# Side-chain recognition in a minibinder to a Noviherbaspirillum protein

The target is a translational machinery protein from Noviherbaspirillum, or possibly one domain of it.

Target sequence: MPSNQVVVWIDYDQACVSRFDSARVKTETIKTYAPAAGASKTVRSIIAPDTARYFDDIARSISDADGILIVGPGFERLELLVHLRKGYPDVADRILALETVDDPSEEAMVPWAKKHFSDSPLPA

Starting minibinder: QRRRGESAEDFFEFLFAILDDINEKKGSLSPARVRRYVRLLLQSAKDEGDEEKFREFRRRARRILQ

Co-folded model of the target and the binder:
């Protein structure tokens, strides 16, 4: 009965997907396809095809998760939520929280995972 | 240290836009999904720290959930 719990740390450049499985933590990095021009023109910005591809890669990586936490320093947390509720509503149903987290390290994810994934064995 | 989402004003504009989209589509979303999405947005709005904008956001969110 192990849980498959995931923390996605996301910013404009990359997503760090940390999987918490039976007290193990495994992290993969998904790089954006978009150029480093990362200019946010408006709050209602249109998702460019490269950004959509990036979010699709993230969605596929977390599609089997039982619980999902989206964290990061900026708007990408909200943009990912919008993307998931539109194209992956079953994945979006498993999002437990969005949190502001500046530090992308695996070590920084553990306290947030403990806070939100109470029925999963976690390291330390 | 890093600010990637621009100003807090821009962040709240995006939150309000998402809330409006959910409200527009609430007839086609399940009530459970509406509550889930709105709850996630409420927490983000609260954590941003602008109490006045949060109260406005919360008021509109509560209307959607009625």
């Amino acid at each position: 009965m192990p849980s498959n719990q995931v923390v996605v740390w996301i910013d404009y450049d990359q997503a760090c997907v940390s999987r918490f499985d039976s007290a193990r933590v495994k992290t993969e990095t998904i790089k954006t396809y978009a150029p480093a021009a990362g200019a946010s023109k408006t709050v209602r910005s249109i998702i460019a095809p490269d950004t959509a591809r990036y979010f699709d890669d993230i969605a596929r990586s977390i599609s089997d998760a039982d619980g999902i936490l989206i964290v990061g320093p900026g708007f990408e947390r909200l943009e990912l939520l919008v993307h998931l509720r539109k194209g992956y509503p079953d994945v979006a149903d498993r999002i437990l929280a969005l949190e502001t987290v500046d530090d992308p390290s695996e070590e920084a994810m553990v306290p947030w995972a403990k806070k939100h994934f109470s029925d999963s064995p976690l390291p330390a | 240290q890093r600010r990637r989402g621009e100003s807090a004003e821009d962040f709240f504009e995006f939150l309000f836009a998402i809330l409006d989209d959910i409200n527009e589509k609430k007839g086609s979303l399940s009530p459970a999904r509406v509550r889930r999405y709105v709850r996630l947005l409420l927490q983000s709005a609260k954590d941003e720290g602008d109490e006045e904008k949060f109260r406005e956001f919360r008021r509109r969110a509560r209307r959607i959930l009625q």

All structures and binding effects here are predictions, not measurements, and may be mistaken.

## Trial 1

R2I/I22L was predicted to diminish binding sharply. Binder loop residue R2 had only grazed target P73, and I22, on the first helix, had grazed target R85. The variant had no reliable binding pose, and such marginal contacts do not explain the loss.

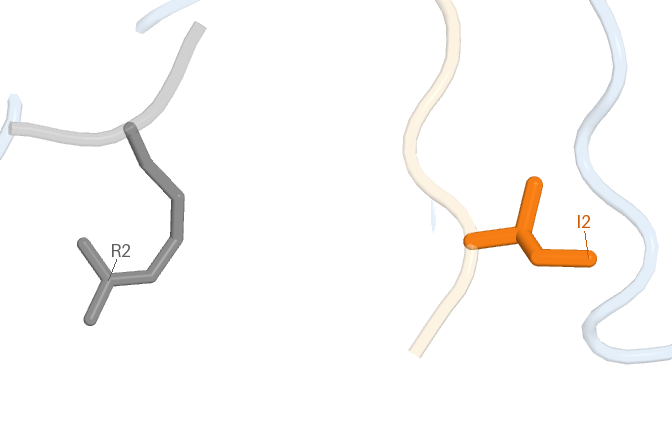
R2I overlaid on the earlier pose, with the old side chain gray, the new one orange and no target residues (blue in later close-ups) near enough to draw. These views use one predicted model apiece and draw its polar contacts as dashes; the text follows the consensus of the predictions, so the two can differ.

## Trial 2

With F14M/R33H, predicted binding was much weaker. On the first helix, F14 had packed against target V43, F75, L78 and E79. On the second, R33 had lain against target P89 and formed a salt bridge with D93, which a shorter, mostly uncharged histidine would struggle to keep. No dependable pose emerged.

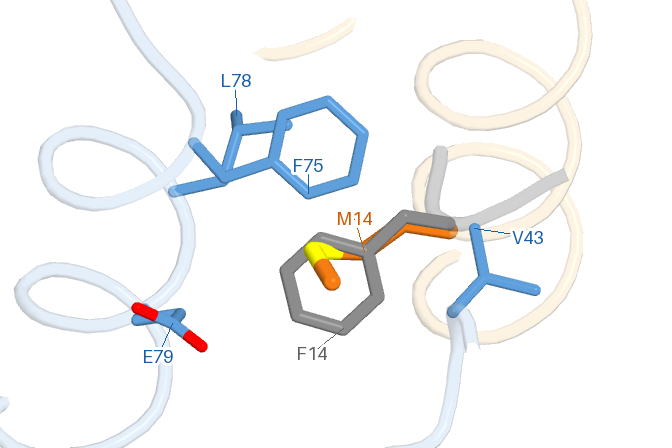
F14M overlaid on the earlier pose, near target V43, F75, L78 and E79.

## Trial 3

L40P/S44A was predicted to be strongly deleterious, leaving the pose uncertain. Both sites lie on the second helix, where L40 had nestled among target L81, I95, A97 and L98, while S44 made only glancing contact. Proline plausibly both emptied this hydrophobic site and distorted the helix.

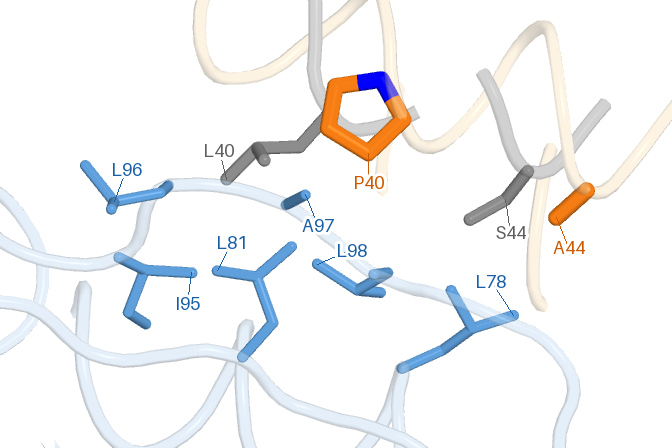
L40P/S44A beside target L78, L81, I95, A97 and L98.

## Trial 4

Predicted binding was far weaker for E6R/I18S/L41R, which could not be placed with confidence. Binder I18 had packed against target L78 and V82; E6 had skimmed target F75, and L41 target L78 and L81. Putting serine and arginine beside this nonpolar surface probably contributed.

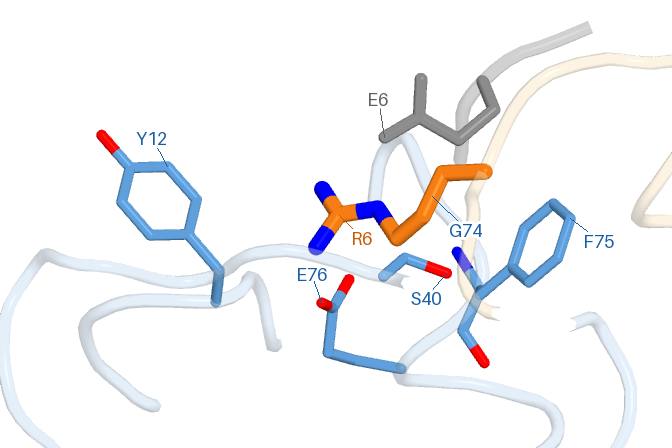
E6R overlaid on the earlier pose, near target G74, F75 and E76.

## Trial 5

D10L/I22W was predicted to diminish binding greatly, again without a reliable pose. On the first helix, D10 had rested on target F75 and I22 at the edge of target R85. Tryptophan may have been too bulky, but the effects could not be separated.

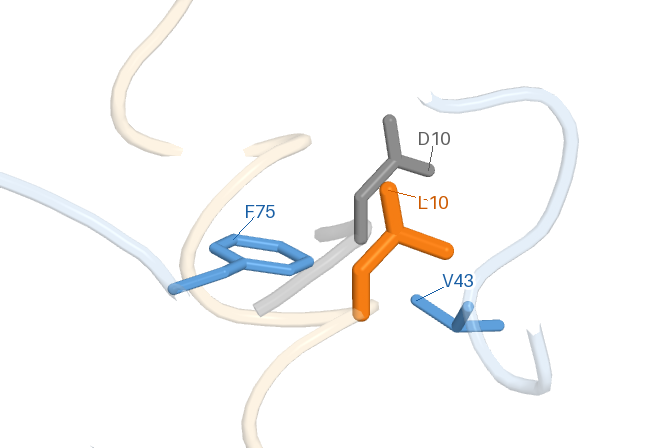
D10L overlaid on the earlier pose, near target V43 and F75.

## Trial 6

F11M/Q43R was predicted to boost binding and replaced the starting sequence as the working design. On the first helix, F11 had touched target F75, R77 and L78, whereas methionine kept only F75. Q43, on the second, had lacked a steady partner, and arginine sat near the like-charged target K115. Neither change looks favorable in itself, but binder E48 gained a salt bridge with target R77, perhaps because the phenyl ring no longer crowded that arginine.

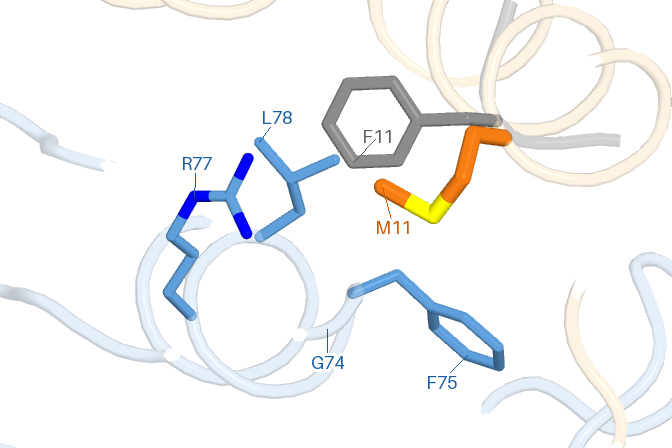
F11M with target G74, F75, R77 and L78.

## Trial 7

D21K/Y37R was predicted to be highly deleterious and gave no trustworthy pose. D21, on the first helix, had formed a salt bridge with target R85, and Y37, on the second, had packed against the same arginine. Two new positive charges there would be expected to repel it.

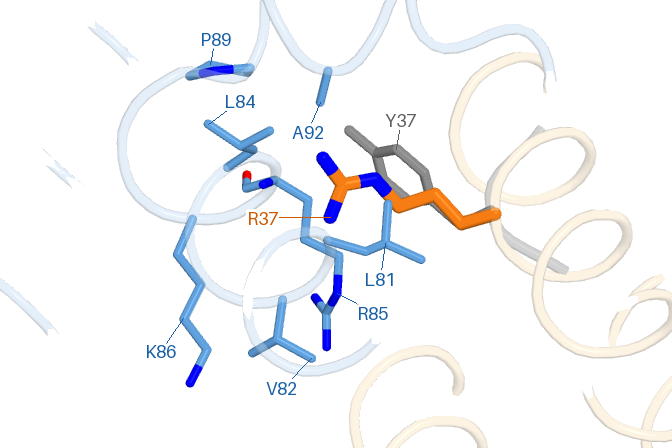
Y37R overlaid on the earlier pose, near target L81, R85 and K86.

## Trial 8

D21M/L40E left predicted binding much weaker and the pose unresolved. Methionine could not replace binder D21's salt bridge to target R85. Glutamate put a charge where leucine had met target L81, I95, A97 and L98, and burying it would probably be costly.

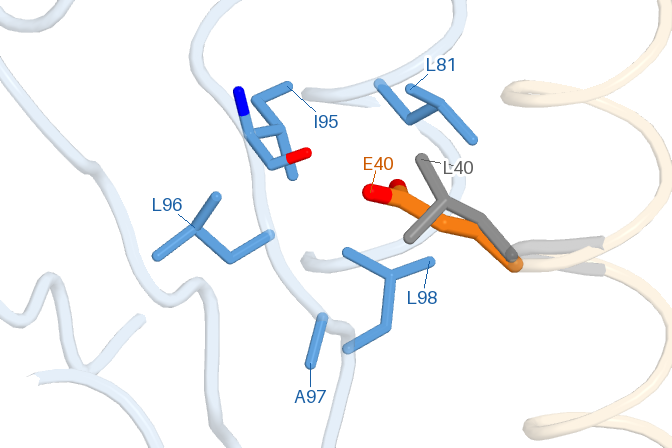
L40E overlaid on the earlier pose, near target L81, I95, A97 and L98.

## Trial 9

Predicted binding was stronger with F14M/K25E, and both mutations entered the working design. Methionine preserved the ring's packing against target F75, L78 and E79. On the same helix, K25 had lacked a stable contact, but glutamate formed salt bridges with target R85 and K86. Binder D21 also reached target K86, and D10 packed on target F75.

Charge complementarity is the likeliest explanation, although K25E was not tested alone. The tolerance of F14M here also casts suspicion on R33H in trial 2.

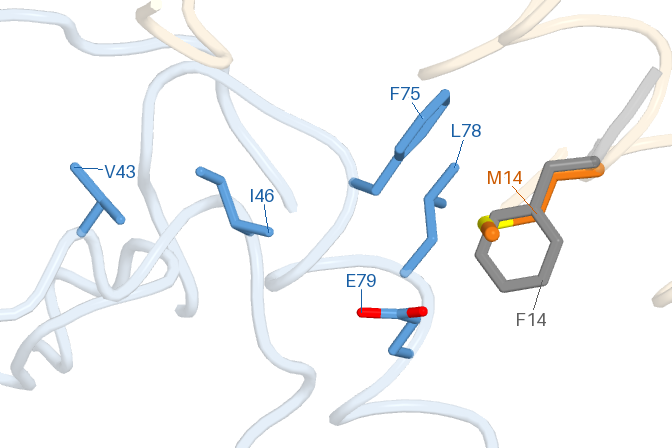
F14M with target V43, F75, L78 and E79.

## Trial 10

E6K/D21Y was predicted to diminish binding. Lysine kept the binder loop's contact with target F75. Tyrosine packed against target V82 and R85 but gave up the aspartate's salt bridges to R85 and K86, and binder I22 lost touch with R85. The added packing apparently could not replace the charge pairing.

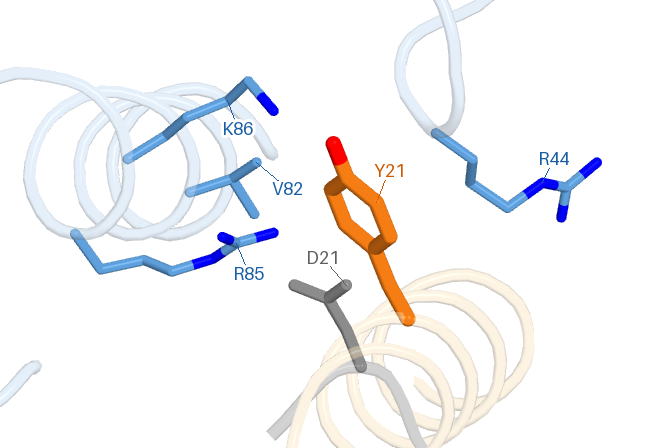
D21Y with target V82, R85 and K86.

## Trial 11

E6K/L15A/Y37I was predicted to be markedly deleterious. This time the lysine lost target F75, and shortening L15 on the first helix nearly removed its contact with target L78. Isoleucine still met target R85, as tyrosine had, but binder I22 no longer did. Thinner packing at several sites may have added up.

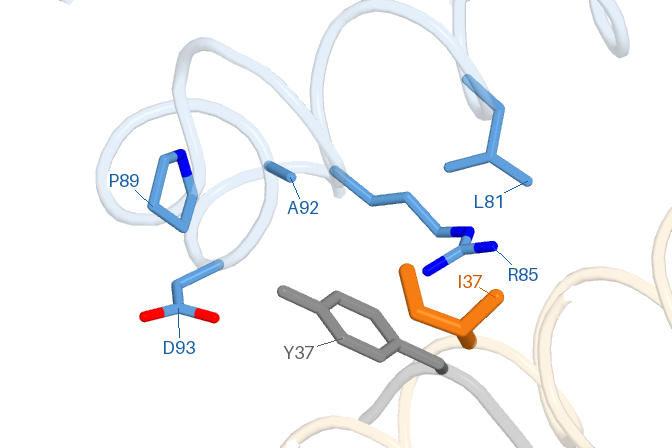
Y37I with target L81, R85, P89, A92 and D93.

## Trial 12

R4K/M14L/R36L was predicted to be beneficial and became the working design. Binder loop position 4 had no steady contact before or after. L14 kept target F75 and L78 but dropped E79. On the second helix, L36 still packed against target D93, though without arginine's hydrogen bonds to the D93 and I95 backbone, and binder L40 gained contact with target L81. Better nonpolar fit, or leucine's preference for helices, may have outweighed the lost bonds.

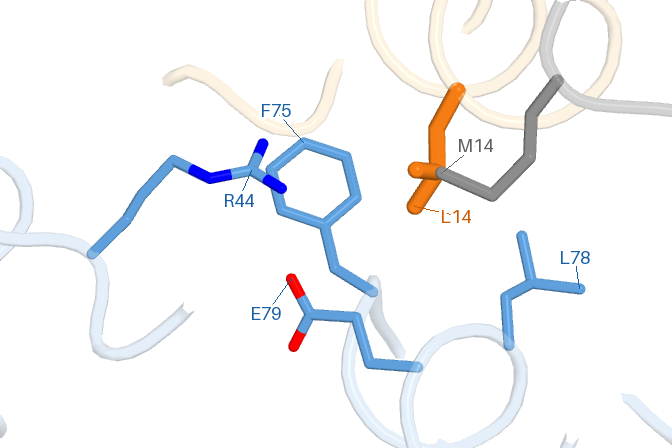
M14L with target R44, F75, L78 and E79.

## Trial 13

E6A/L42F was predicted to be neutral and was not retained. Alanine kept target F75, lost G74 and removed a negative charge near target E76. Binder position 42 had no lasting target contact with either side chain. Binder S44 gained a hydrogen bond to target R77 while M11, I22 and L41 each lost a contact, so the changes may have canceled.

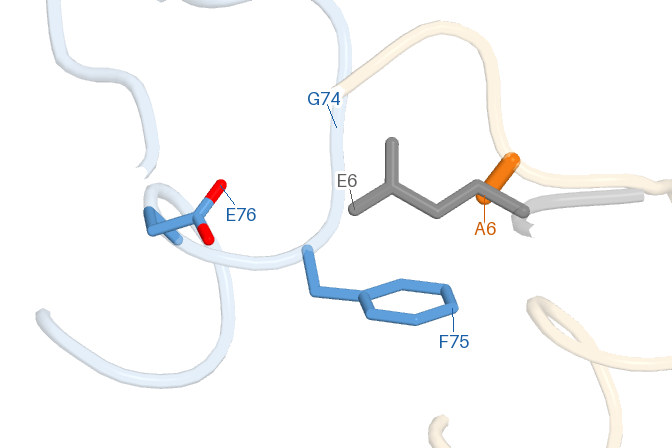
E6A with target G74, F75 and E76.

## Trial 14

R2M/Y37W/S44Y was predicted to diminish binding substantially. Binder position 2 stayed clear of the target. W37 kept target R85, added A92 and D93, and hydrogen-bonded to the A92 backbone. Y44 turned serine's glancing contacts with target R77, L78 and L98 into packing, plus a hydrogen bond to R77.

Yet the pose shifted, and binder D21 and E25 lost their salt bridges to target R85 and K86, respectively. The larger rings may have gained local contacts by displacing the binder.

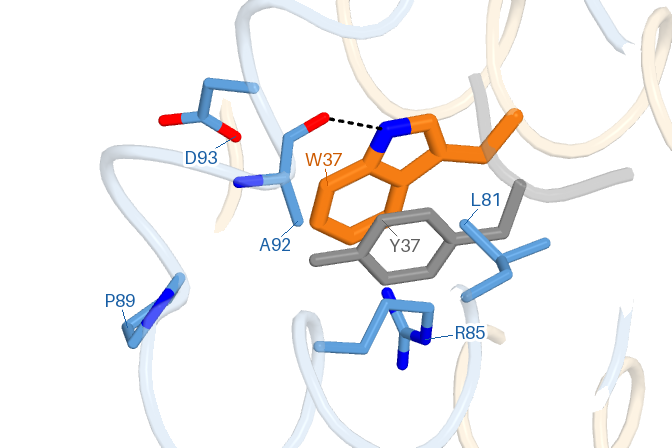
Y37W with target L81, R85, P89, A92 and D93.

## Trial 15

For M11W/Y37T, predicted binding was far weaker. Tryptophan kept target F75 and L78 but exchanged G74 for R77, while threonine scarcely reached target R85, which tyrosine had packed against. The binder moved, losing L41's contact with target L81 and E48's salt bridge to target R77. That bridge had also been absent with F11, suggesting that rings at position 11 obstruct it.

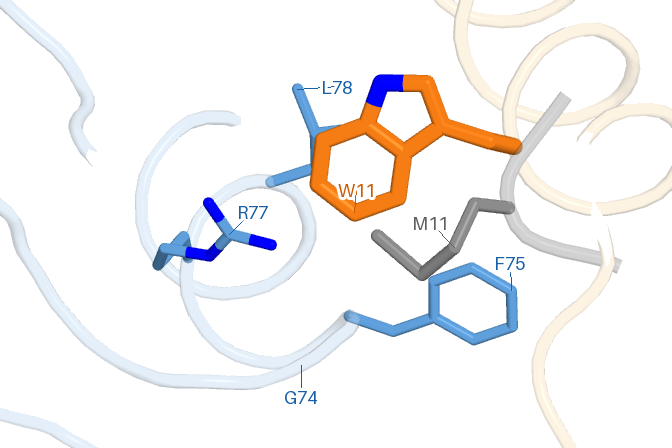
M11W with target G74, F75, R77 and L78.

## Trial 16

L29D/R43Y was predicted to be deleterious. In the binder's connecting loop, aspartate turned a faint contact with target R85 into a salt bridge. However, R43, though near target K115, was by now paired with target E99, and tyrosine merely brushed target L96. Binder Y37 gained target A92, while L41 lost target L81. The new ion pair seemingly did not offset the losses.

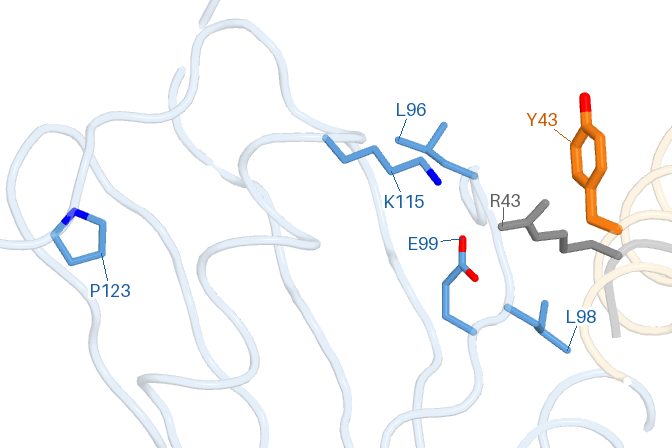
R43Y with target L96, L98, E99 and K115.

## Trial 17

L29N/Y37F gave weaker predicted binding. Asparagine lost leucine's light touch on target R85. Phenylalanine kept R85 and added target L81 and A92, but binder L40 and L41 both lost L81. The ring may have competed with its neighbors for that surface.

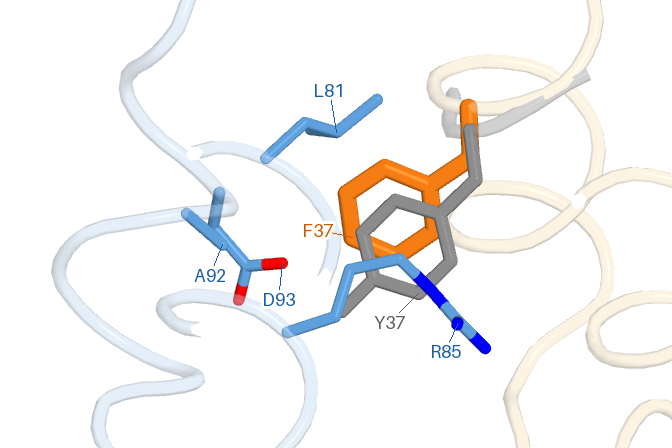
Y37F with target L81, R85, A92 and D93.

## Trial 18

L15T/L36I/E48A was predicted to diminish binding severely. Threonine hardly reached target L78, isoleucine traded packing on target D93 for a slight touch on I95, and alanine removed the salt bridge to target R77. The pose shifted, and binder M11 and L41 lost target L78 and L81, respectively. With several supports weakened together, no one mutation can be blamed.

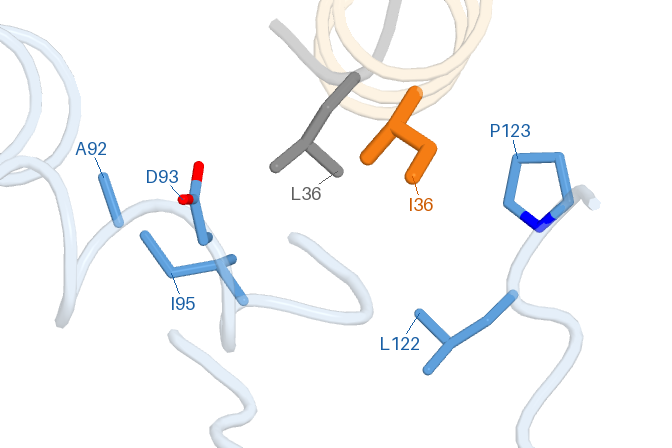
L36I with target A92, D93 and I95.

## What the predictions favor

The best design came from trial 12 and carried R4K/F11M/F14L/K25E/R36L/Q43R. Its interface was modelled confidently, and its predicted binding was much stronger than at the start.

Final minibinder: QRRKGESAEDMFELLFAILDDINEEKGSLSPARVRLYVRLLLRSAKDEGDEEKFREFRRRARRILQ

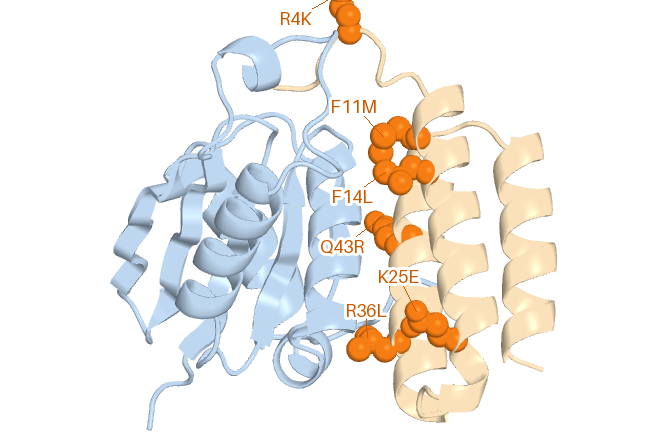
The final complex, with the target pale blue, the binder pale orange and side chains that differ from the start as orange spheres.

Because mutations came in groups, preferences at single positions are inferences. The predictions favor a core of medium-sized nonpolar side chains: binder M11, L14, L15 and I18 over target F75, L78 and V82, and binder L40 and L41 at target L81, with L40 extending to I95, A97 and L98.

Around that core, they favor complementary charges. Acidic binder positions 21 and 25 pair with target R85 and K86, and binder E48 with target R77. Binder R33 meets target D90 and D93, and binder R43 meets target E99. Leucine at binder position 36 suited target D93, and no variant replacing Y37, which rests on target R85, improved the prediction.

The changes to avoid are small or polar residues in the core, proline or charge at binder position 40, positive charge facing target R85, and extra bulk at binder positions 11, 37 and 44. New contacts generally did not improve predicted binding when they came at the cost of established packing or salt bridges.